Q: What surface of the target does this binder cover?

A: It covers a stretch of beta strands and loops rich in lysine and arginine, plus the neighbouring face of a helix. The target is a toxin-antitoxin system protein from Bacillota, and the binder is a nanobody. All structures and effects on binding here are computed, not measured.

Q: I'll number residues sequentially along each chain, with no antibody scheme.

The target is: MSQIDTLKQRILMMPKDFTYREAKKLLESMGFQEKNQGKTSGSRVKFYREMDKRVISLHKPHPGDIMKQYSVKLLVDFLKDLGEL

The starting nanobody is: QVQLVESGGGMVQPGGSLRLSCAASGFTFSDYVMAWVRRAPGKGPEWVSTIDDDGSIIYYADSVKGRFTISRDNAKNTLYLQMNSLKPEDTALYYCARDQGLYYYGPDISKYYWGQGTQVTVSS

Folding the sequences together gives this model.
Amino acid sequence: MSQIDTLKQRILMMPKDFTYREAKKLLESMGFQEKNQGKTSGSRVKFYREMDKRVISLHKPHPGDIMKQYSVKLLVDFLKDLGEL
Amino acid sequence: QVQLVESGGGMVQPGGSLRLSCAASGFTFSDYVMAWVRRAPGKGPEWVSTIDDDGSIIYYADSVKGRFTISRDNAKNTLYLQMNSLKPEDTALYYCARDQGLYYYGPDISKYYWGQGTQVTVSS
Repeated sequence: MSQIDTLKQRILMMPKDFTYREAKKLLESMGFQEKNQGKTSGSRVKFYREMDKRVISLHKPHPGDIMKQYSVKLLVDFLKDLGEL
Repeated sequence: QVQLVESGGGMVQPGGSLRLSCAASGFTFSDYVMAWVRRAPGKGPEWVSTIDDDGSIIYYADSVKGRFTISRDNAKNTLYLQMNSLKPEDTALYYCARDQGLYYYGPDISKYYWGQGTQVTVSS
């Protein structure tokens, strides 16, 4: 089982400890690129994929790296709609 | 209540230009991804262009790349489409469309709220 397959299984369980680093790794494995923007507390970060022109905007957590549950749910819903989960 | 009101359509000759506007109200315009969608006579809806909330990410359908420019003015709650080098194939009812918020599905226009449209007709 790949590291990416493990991340997919983890996020589907809506874990309370899913990190921004895990989300970025998962999105990048699917061809998304992070759009560099401000890195202030609560900054929004965008991930985009040119092939099918999809974008998601996430709040980068601060302090720490653990994502808020509504952000995890948004990501799960987004990836399910795209057929990636 | 969400309202999207398109304007600026009309009849032009091939090679001509038009600038469409969309006045938005009933929501915080600067929080939303916006799009233009068109419907040609006898055809289903076709995605034209998408612009994210701050204008930093923009996509175009291949059929309009290099000819159309999407833009927005968040201070005026207005979305724009500059259409240059118009062709008869561009004849359609053009709709302003709003995505569902923090993410959007690109060409998947089934997730968008639509305005009433403004007619663009390109013929000699």

What does changing the binder's glycine 106 to glutamate, in CDR3, do?

A: The variant is predicted to bind more weakly. Gly106 only grazes target Lys53 and Arg54. Those positive neighbours might seem to suit glutamate, but no reliable pose emerges to explain the loss.

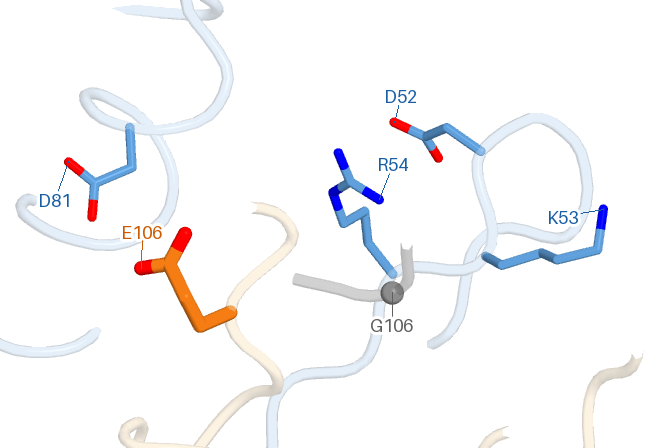
Glycine 106 to glutamate, overlaid on the earlier pose near target Lys53 and Arg54, with the old residue gray, the new orange and the target's blue. These views use one predicted model apiece and draw its polar contacts as dashes; some don't hold up in repeat predictions, and the text doesn't count them.

Q: And tyrosine 105 to glutamine?

A: This is a better predicted binder and becomes the best design so far. Tyr105 lies against target Asp81 and hydrogen-bonds to it. Gln105 instead bonds to the backbone of target Lys53 and rests on Arg54, while binder Tyr59 gains contacts with Arg54. The slimmer side chain may let the nanobody settle against this strand.

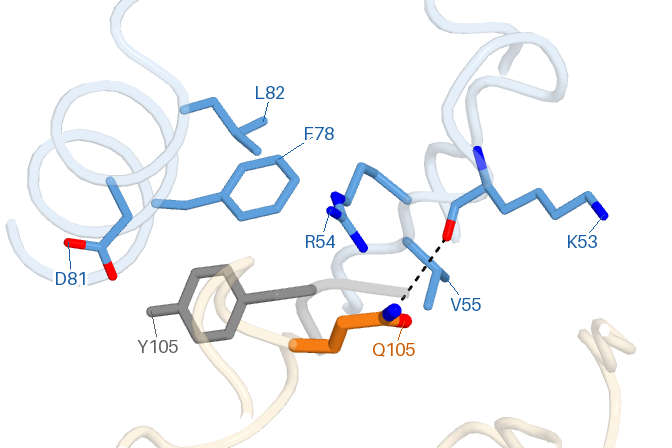
Tyrosine 105 to glutamine, with target Lys53, Arg54 and Asp81.

Q: Keeping Gln105, what about tyrosine 104 to methionine?

A: Predicted binding weakens, so tyrosine stays. Its ring sits in a largely hydrophobic patch formed by target Ile56, Leu74, Asp77 and Phe78, and it hydrogen-bonds to Asp81. Methionine trades this for packing and a backbone hydrogen bond with target Val55, apparently too little compensation in this loop.

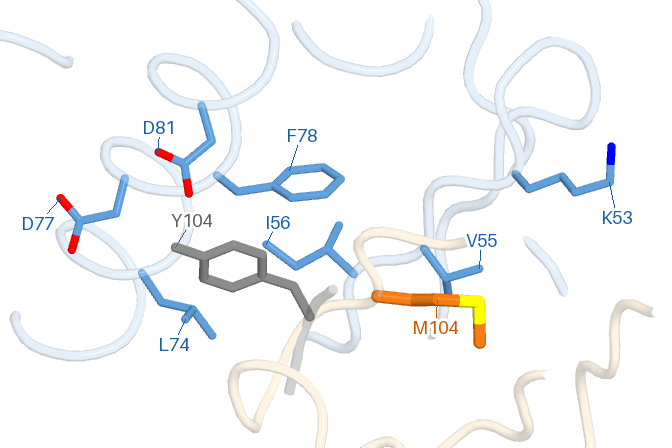
Tyrosine 104 to methionine, with target Val55, Ile56, Phe78 and Asp81.

Q: Suppose a trial combines glycine 101 to serine, leucine 102 to glycine and glutamine 105 to serine.

A: That gives a poorer predicted binder, which is set aside. Gly102 and Ser105 make backbone hydrogen bonds to target Ser57 and Arg54, and binder Tyr103 reaches the hydrophobic patch. However, binder Trp47, Asp52 and Ile57 each lose some packing, which may outweigh those gains.

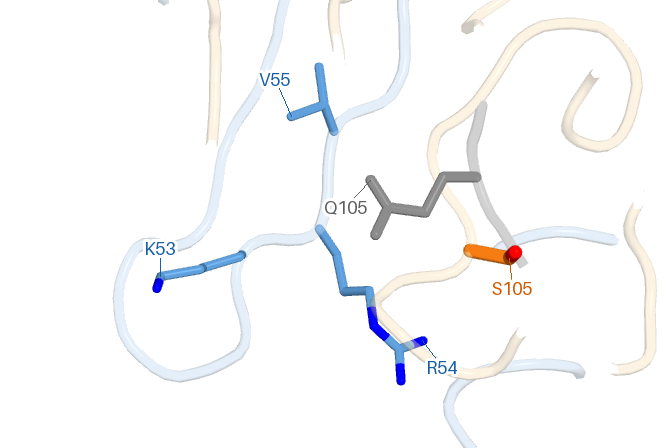
Glutamine 105 to serine, beside target Lys53, Arg54 and Val55.

Q: How does glycine 106 to isoleucine fare?

A: It is predicted to bind far more weakly. Gly106 has no lasting target contact, and the variant has no dependable pose. Since glutamate also fares poorly here, the loop may need glycine's small size or backbone flexibility.

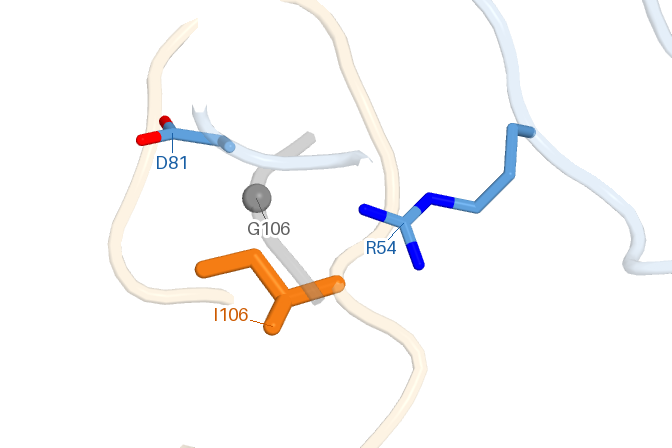
Glycine 106 to isoleucine, with target Arg54 and Asp81.

Q: In CDR2, what about aspartate 53 to glycine, serine 56 to asparagine and isoleucine 57 to threonine?

A: Together they make a much poorer predicted binder. Beforehand, Asp53 forms a salt bridge with target Lys46, Ser56 makes a backbone hydrogen bond to target Lys35, and Ile57 rests on target Lys46, Tyr48 and Val55. The variant cannot be placed reliably. Losing both charge and hydrophobic surface could explain this, but the substitutions' effects cannot be separated.

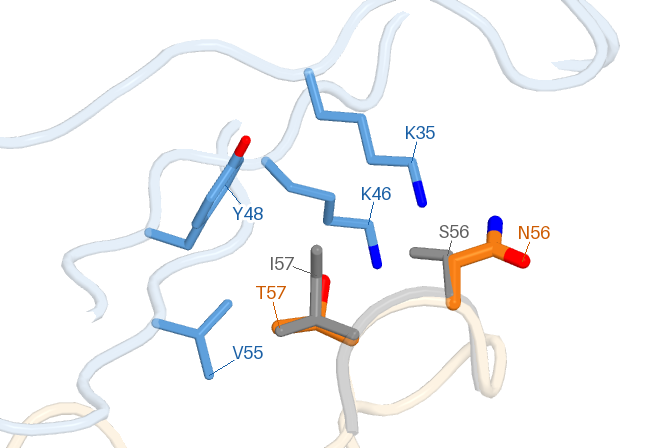
Isoleucine 57 to threonine and serine 56 to asparagine, overlaid on the earlier pose near target Lys35, Lys46, Tyr48 and Val55.

Q: What follows from aspartate 52 to arginine, leucine 102 to valine and tyrosine 103 to arginine?

A: Binding is predicted to be far weaker, with no trustworthy pose. Binder Asp52 pairs with target Lys46, which arginine would probably repel. Tyr103 lies against target Arg44, Ser57, Tyr70 and Leu74, so arginine there could also meet a like charge. Leu102 has little contact to lose, though no single substitution can be blamed.

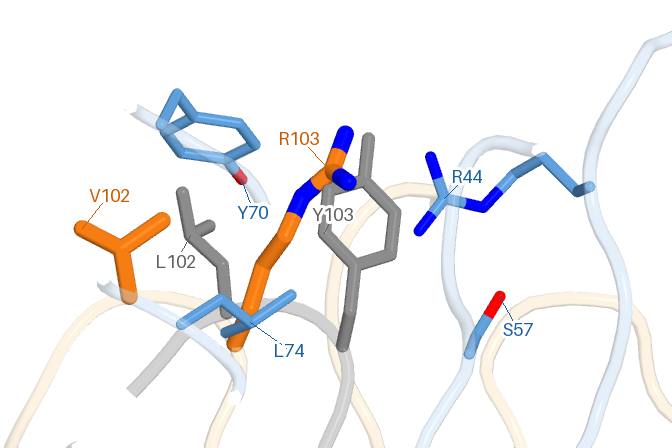
Tyrosine 103 to arginine and leucine 102 to valine, overlaid on the earlier pose near target Arg44, Ser57, Tyr70 and Leu74.

Q: And leucine 102 to glycine, tyrosine 104 to methionine and glutamine 105 to serine?

A: This combination is predicted to bind far more tightly and becomes the best design so far. The pose shifts, and Gly102, Met104 and Ser105 make backbone hydrogen bonds to target Ser57, Val55 and Arg54 respectively. Tyr104's hold on the hydrophobic patch is gone, but binder Tyr103 gains packing on target Ile56.

CDR3 seems to run along the target's strand, much as strands pair in a sheet. Methionine alone weakens predicted binding, so its effect appears to depend on its neighbours.

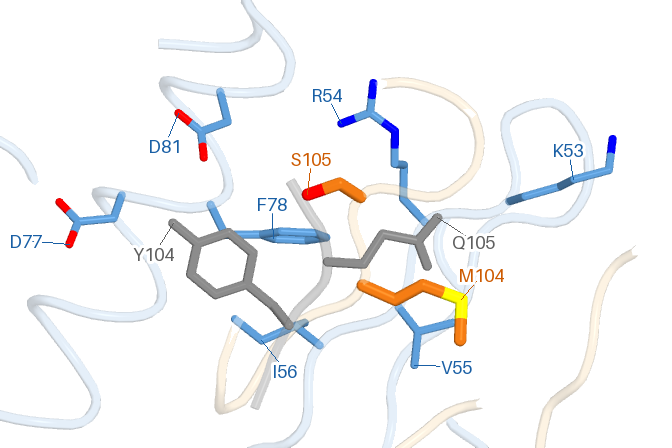
Tyrosine 104 to methionine and glutamine 105 to serine, with target Arg54, Val55, Ile56 and Phe78.

Q: With those three carried forward, what does glycine 101 to serine do?

A: It yields a better predicted binder, now the best design so far. The contacts do not explain why: either residue merely brushes target Leu74, and some polar contacts elsewhere disappear, including Gly102's bond to target Ser57.

This design differs from the earlier trial containing Ser101 only in having Met104 instead of Tyr104. In this version of the loop, then, the predictions favor methionine.

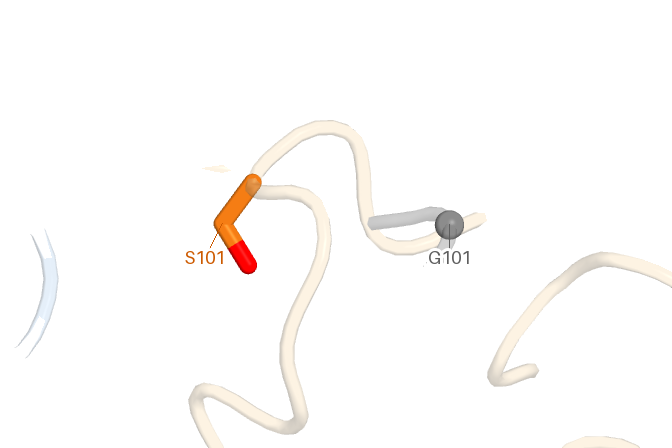
Glycine 101 to serine, with the old binder overlaid on the new pose and no target residue close enough to draw.

Q: What about aspartate 52 to glycine, isoleucine 57 to phenylalanine and tyrosine 59 to glycine?

A: Predicted binding falls sharply, and the pose is uncertain. The glycines remove Asp52's salt bridge to target Lys46 and Tyr59's packing on target Glu50 and Lys53. Phenylalanine may also fit badly where Ile57 meets target Lys35, Lys46 and Val55. Any of these could contribute.

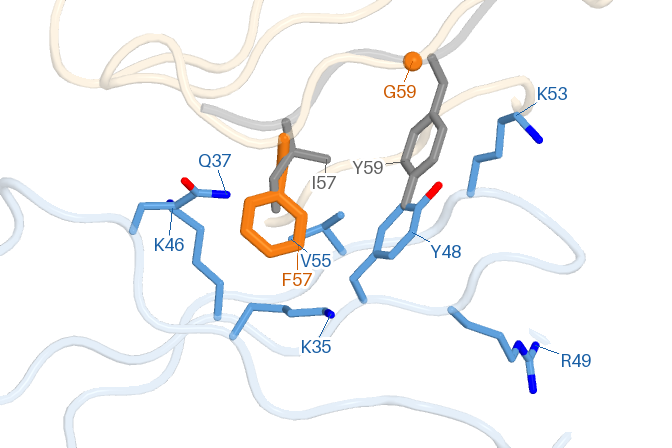
Isoleucine 57 to phenylalanine and tyrosine 59 to glycine, with target Lys35, Lys46, Lys53 and Val55.

Q: And tyrosine 59 to leucine, alone?

A: It is a far poorer predicted binder. Leucine still touches target Lys53, but exchanges Glu50 for Tyr48. A broad, flat ring may cover the carbon stems of these charged residues better than a shorter, branched side chain.

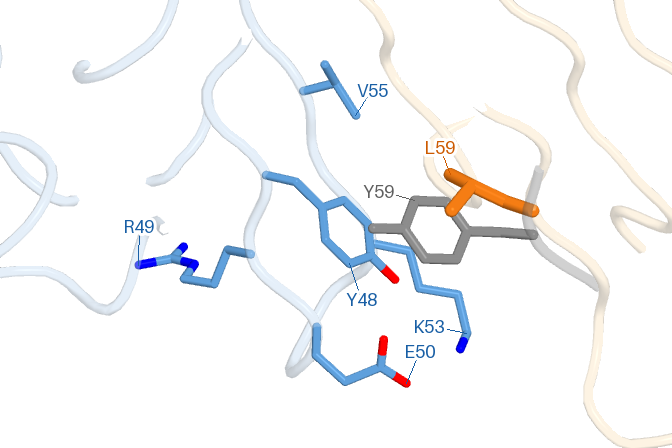
Tyrosine 59 to leucine, with target Tyr48, Glu50 and Lys53.

Q: In CDR3, how about serine 105 to tyrosine, proline 107 to tyrosine and lysine 111 to arginine?

A: The design is predicted to bind much more weakly. Tyr105 keeps the backbone bond to target Arg54 and adds packing there and on Asp81 and Leu82. Tyr107 reaches target Asp52 as well as Lys53, and Arg111 preserves the salt bridge to target Asp81. These contacts leave the loss unexplained, and show that touching more of the target need not help.

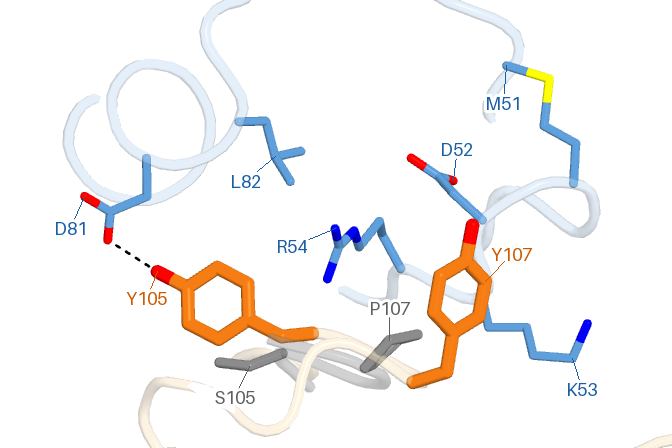
Serine 105 to tyrosine and proline 107 to tyrosine, with target Asp52, Lys53, Arg54, Asp81 and Leu82.

Q: What does tyrosine 59 to tryptophan do?

A: Predicted binding is about the same, and tyrosine is retained. Tryptophan keeps the packing on target Glu50 and Lys53 and adds Tyr48, suggesting that either aromatic side chain can fill the role.

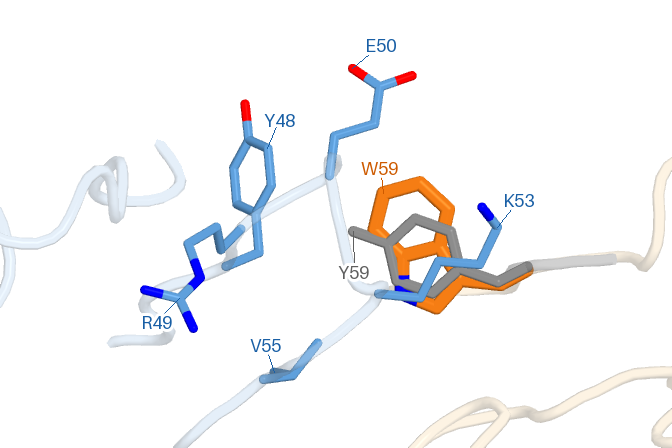
Tyrosine 59 to tryptophan, with target Tyr48, Glu50 and Lys53.

Q: And tyrosine 59 to glutamate?

A: A much poorer predicted binder results. Glutamate gains a salt bridge to target Lys53 and a hydrogen bond to Tyr48, but brings its negative charge close to Glu50. Binder Ile57 and Pro107 also lose some packing. Repulsion and the missing ring plausibly cost more than the new bonds return.

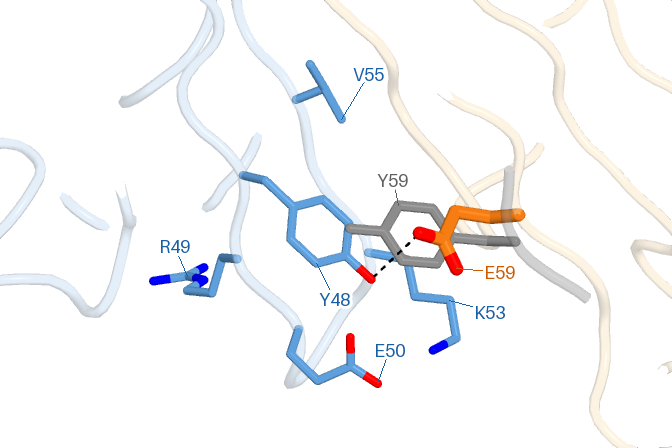
Tyrosine 59 to glutamate, with target Tyr48, Glu50 and Lys53.

Q: How does aspartate 52 to glutamate compare?

A: It leaves predicted binding essentially unchanged, so aspartate stays. The longer side chain keeps the salt bridge to target Lys46 and touches Val55, while binder Ser56 loses its hydrogen bond to that lysine. Charge seems to matter more than length here.

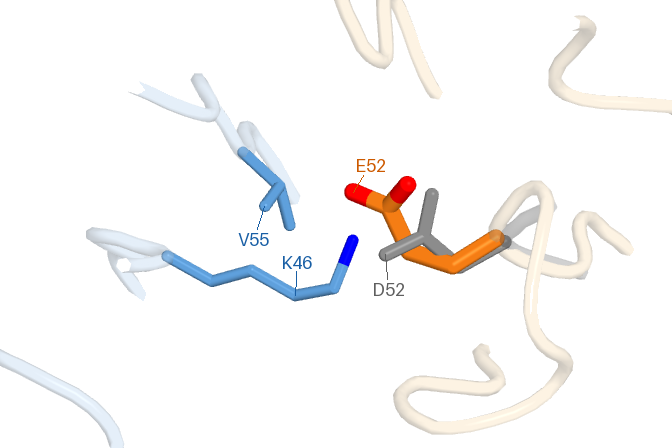
Aspartate 52 to glutamate, with target Lys46 and Val55.

Q: What about aspartate 52 to lysine, aspartate 54 to tyrosine and lysine 111 to histidine?

A: This variant is predicted to bind far more weakly and has no reliable pose. All the original residues form salt bridges, the aspartates with target Lys46 and Lys111 with target Asp81. Lysine reverses a charge, tyrosine removes one and histidine is mostly neutral, so lost charge pairing is a likely cause.

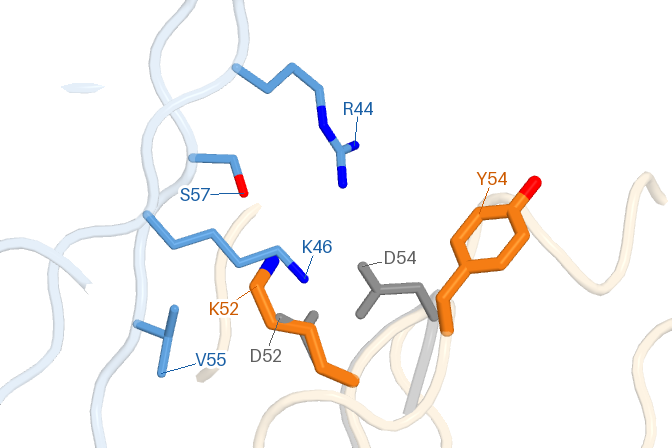
Aspartate 54 to tyrosine and aspartate 52 to lysine, overlaid on the earlier pose near target Arg44 and Lys46.

Q: And tyrosine 59 to glutamate, methionine 104 to glutamine and lysine 111 to histidine?

A: Predicted binding is much weaker, and the variant cannot be placed with confidence. Glu59 is already costly alone. The other substitutions may disturb Met104's packing on target Val55 and Lys111's bridge to target Asp81, but this trial cannot show their share.

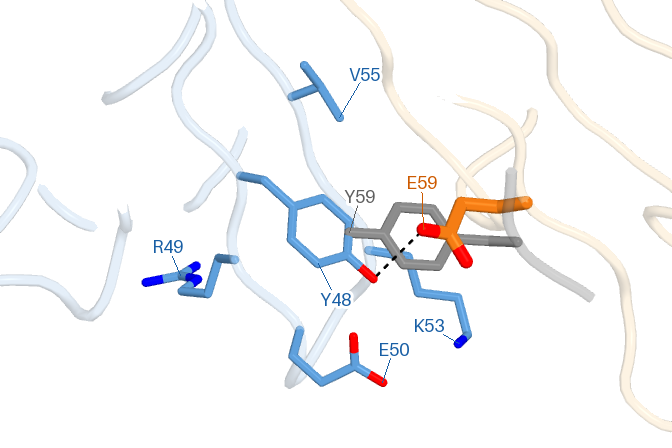
Tyrosine 59 to glutamate in the combined variant, with target Tyr48, Glu50 and Lys53.

Q: Which design is best overall?

A: The one that, relative to the start, changes glycine 101 to serine, leucine 102 to glycine, tyrosine 104 to methionine and tyrosine 105 to serine. It is predicted to bind far more tightly than the starting nanobody, with a confidently modelled interface.

Its sequence is: QVQLVESGGGMVQPGGSLRLSCAASGFTFSDYVMAWVRRAPGKGPEWVSTIDDDGSIIYYADSVKGRFTISRDNAKNTLYLQMNSLKPEDTALYYCARDQSGYMSGPDISKYYWGQGTQVTVSS

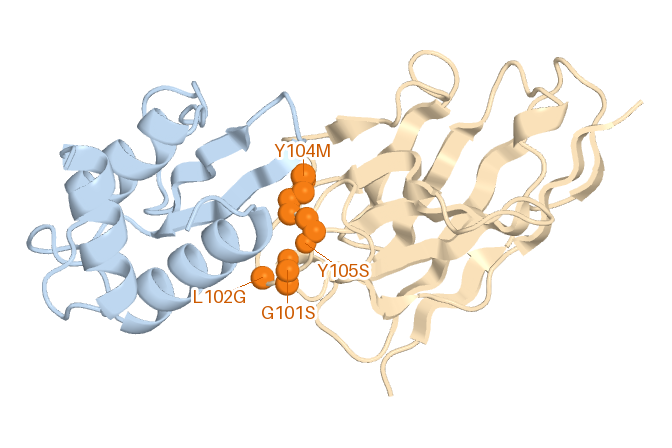
The whole final complex, with the target pale blue, the binder pale orange and side chains that differ from the start as orange spheres.

Q: What does this target want from a binder?

A: In CDR2, the predictions favor negative charge around target Lys46, supplied by binder Asp52, Asp53 and Asp54, with glutamate tolerated at 52. Beside them, hydrophobic Ile57 covers target Val55, and position 59 suits tyrosine or tryptophan against target Glu50 and Lys53.

In CDR3, they favor small residues at 101, 102 and 105 combined with Met104, with backbone hydrogen bonds to target Arg54 and Val55. Binder Tyr103 then covers target Ile56, Leu74 and Phe78, and Lys111 pairs with target Asp81.

They disfavor glutamate or isoleucine in place of Gly106, leucine or glutamate at 59, and combinations that strip CDR2 of acidic residues or add bulk at 105 and 107. They also favor judging CDR3 substitutions together, since the same methionine is predicted to hurt in one loop and help in another.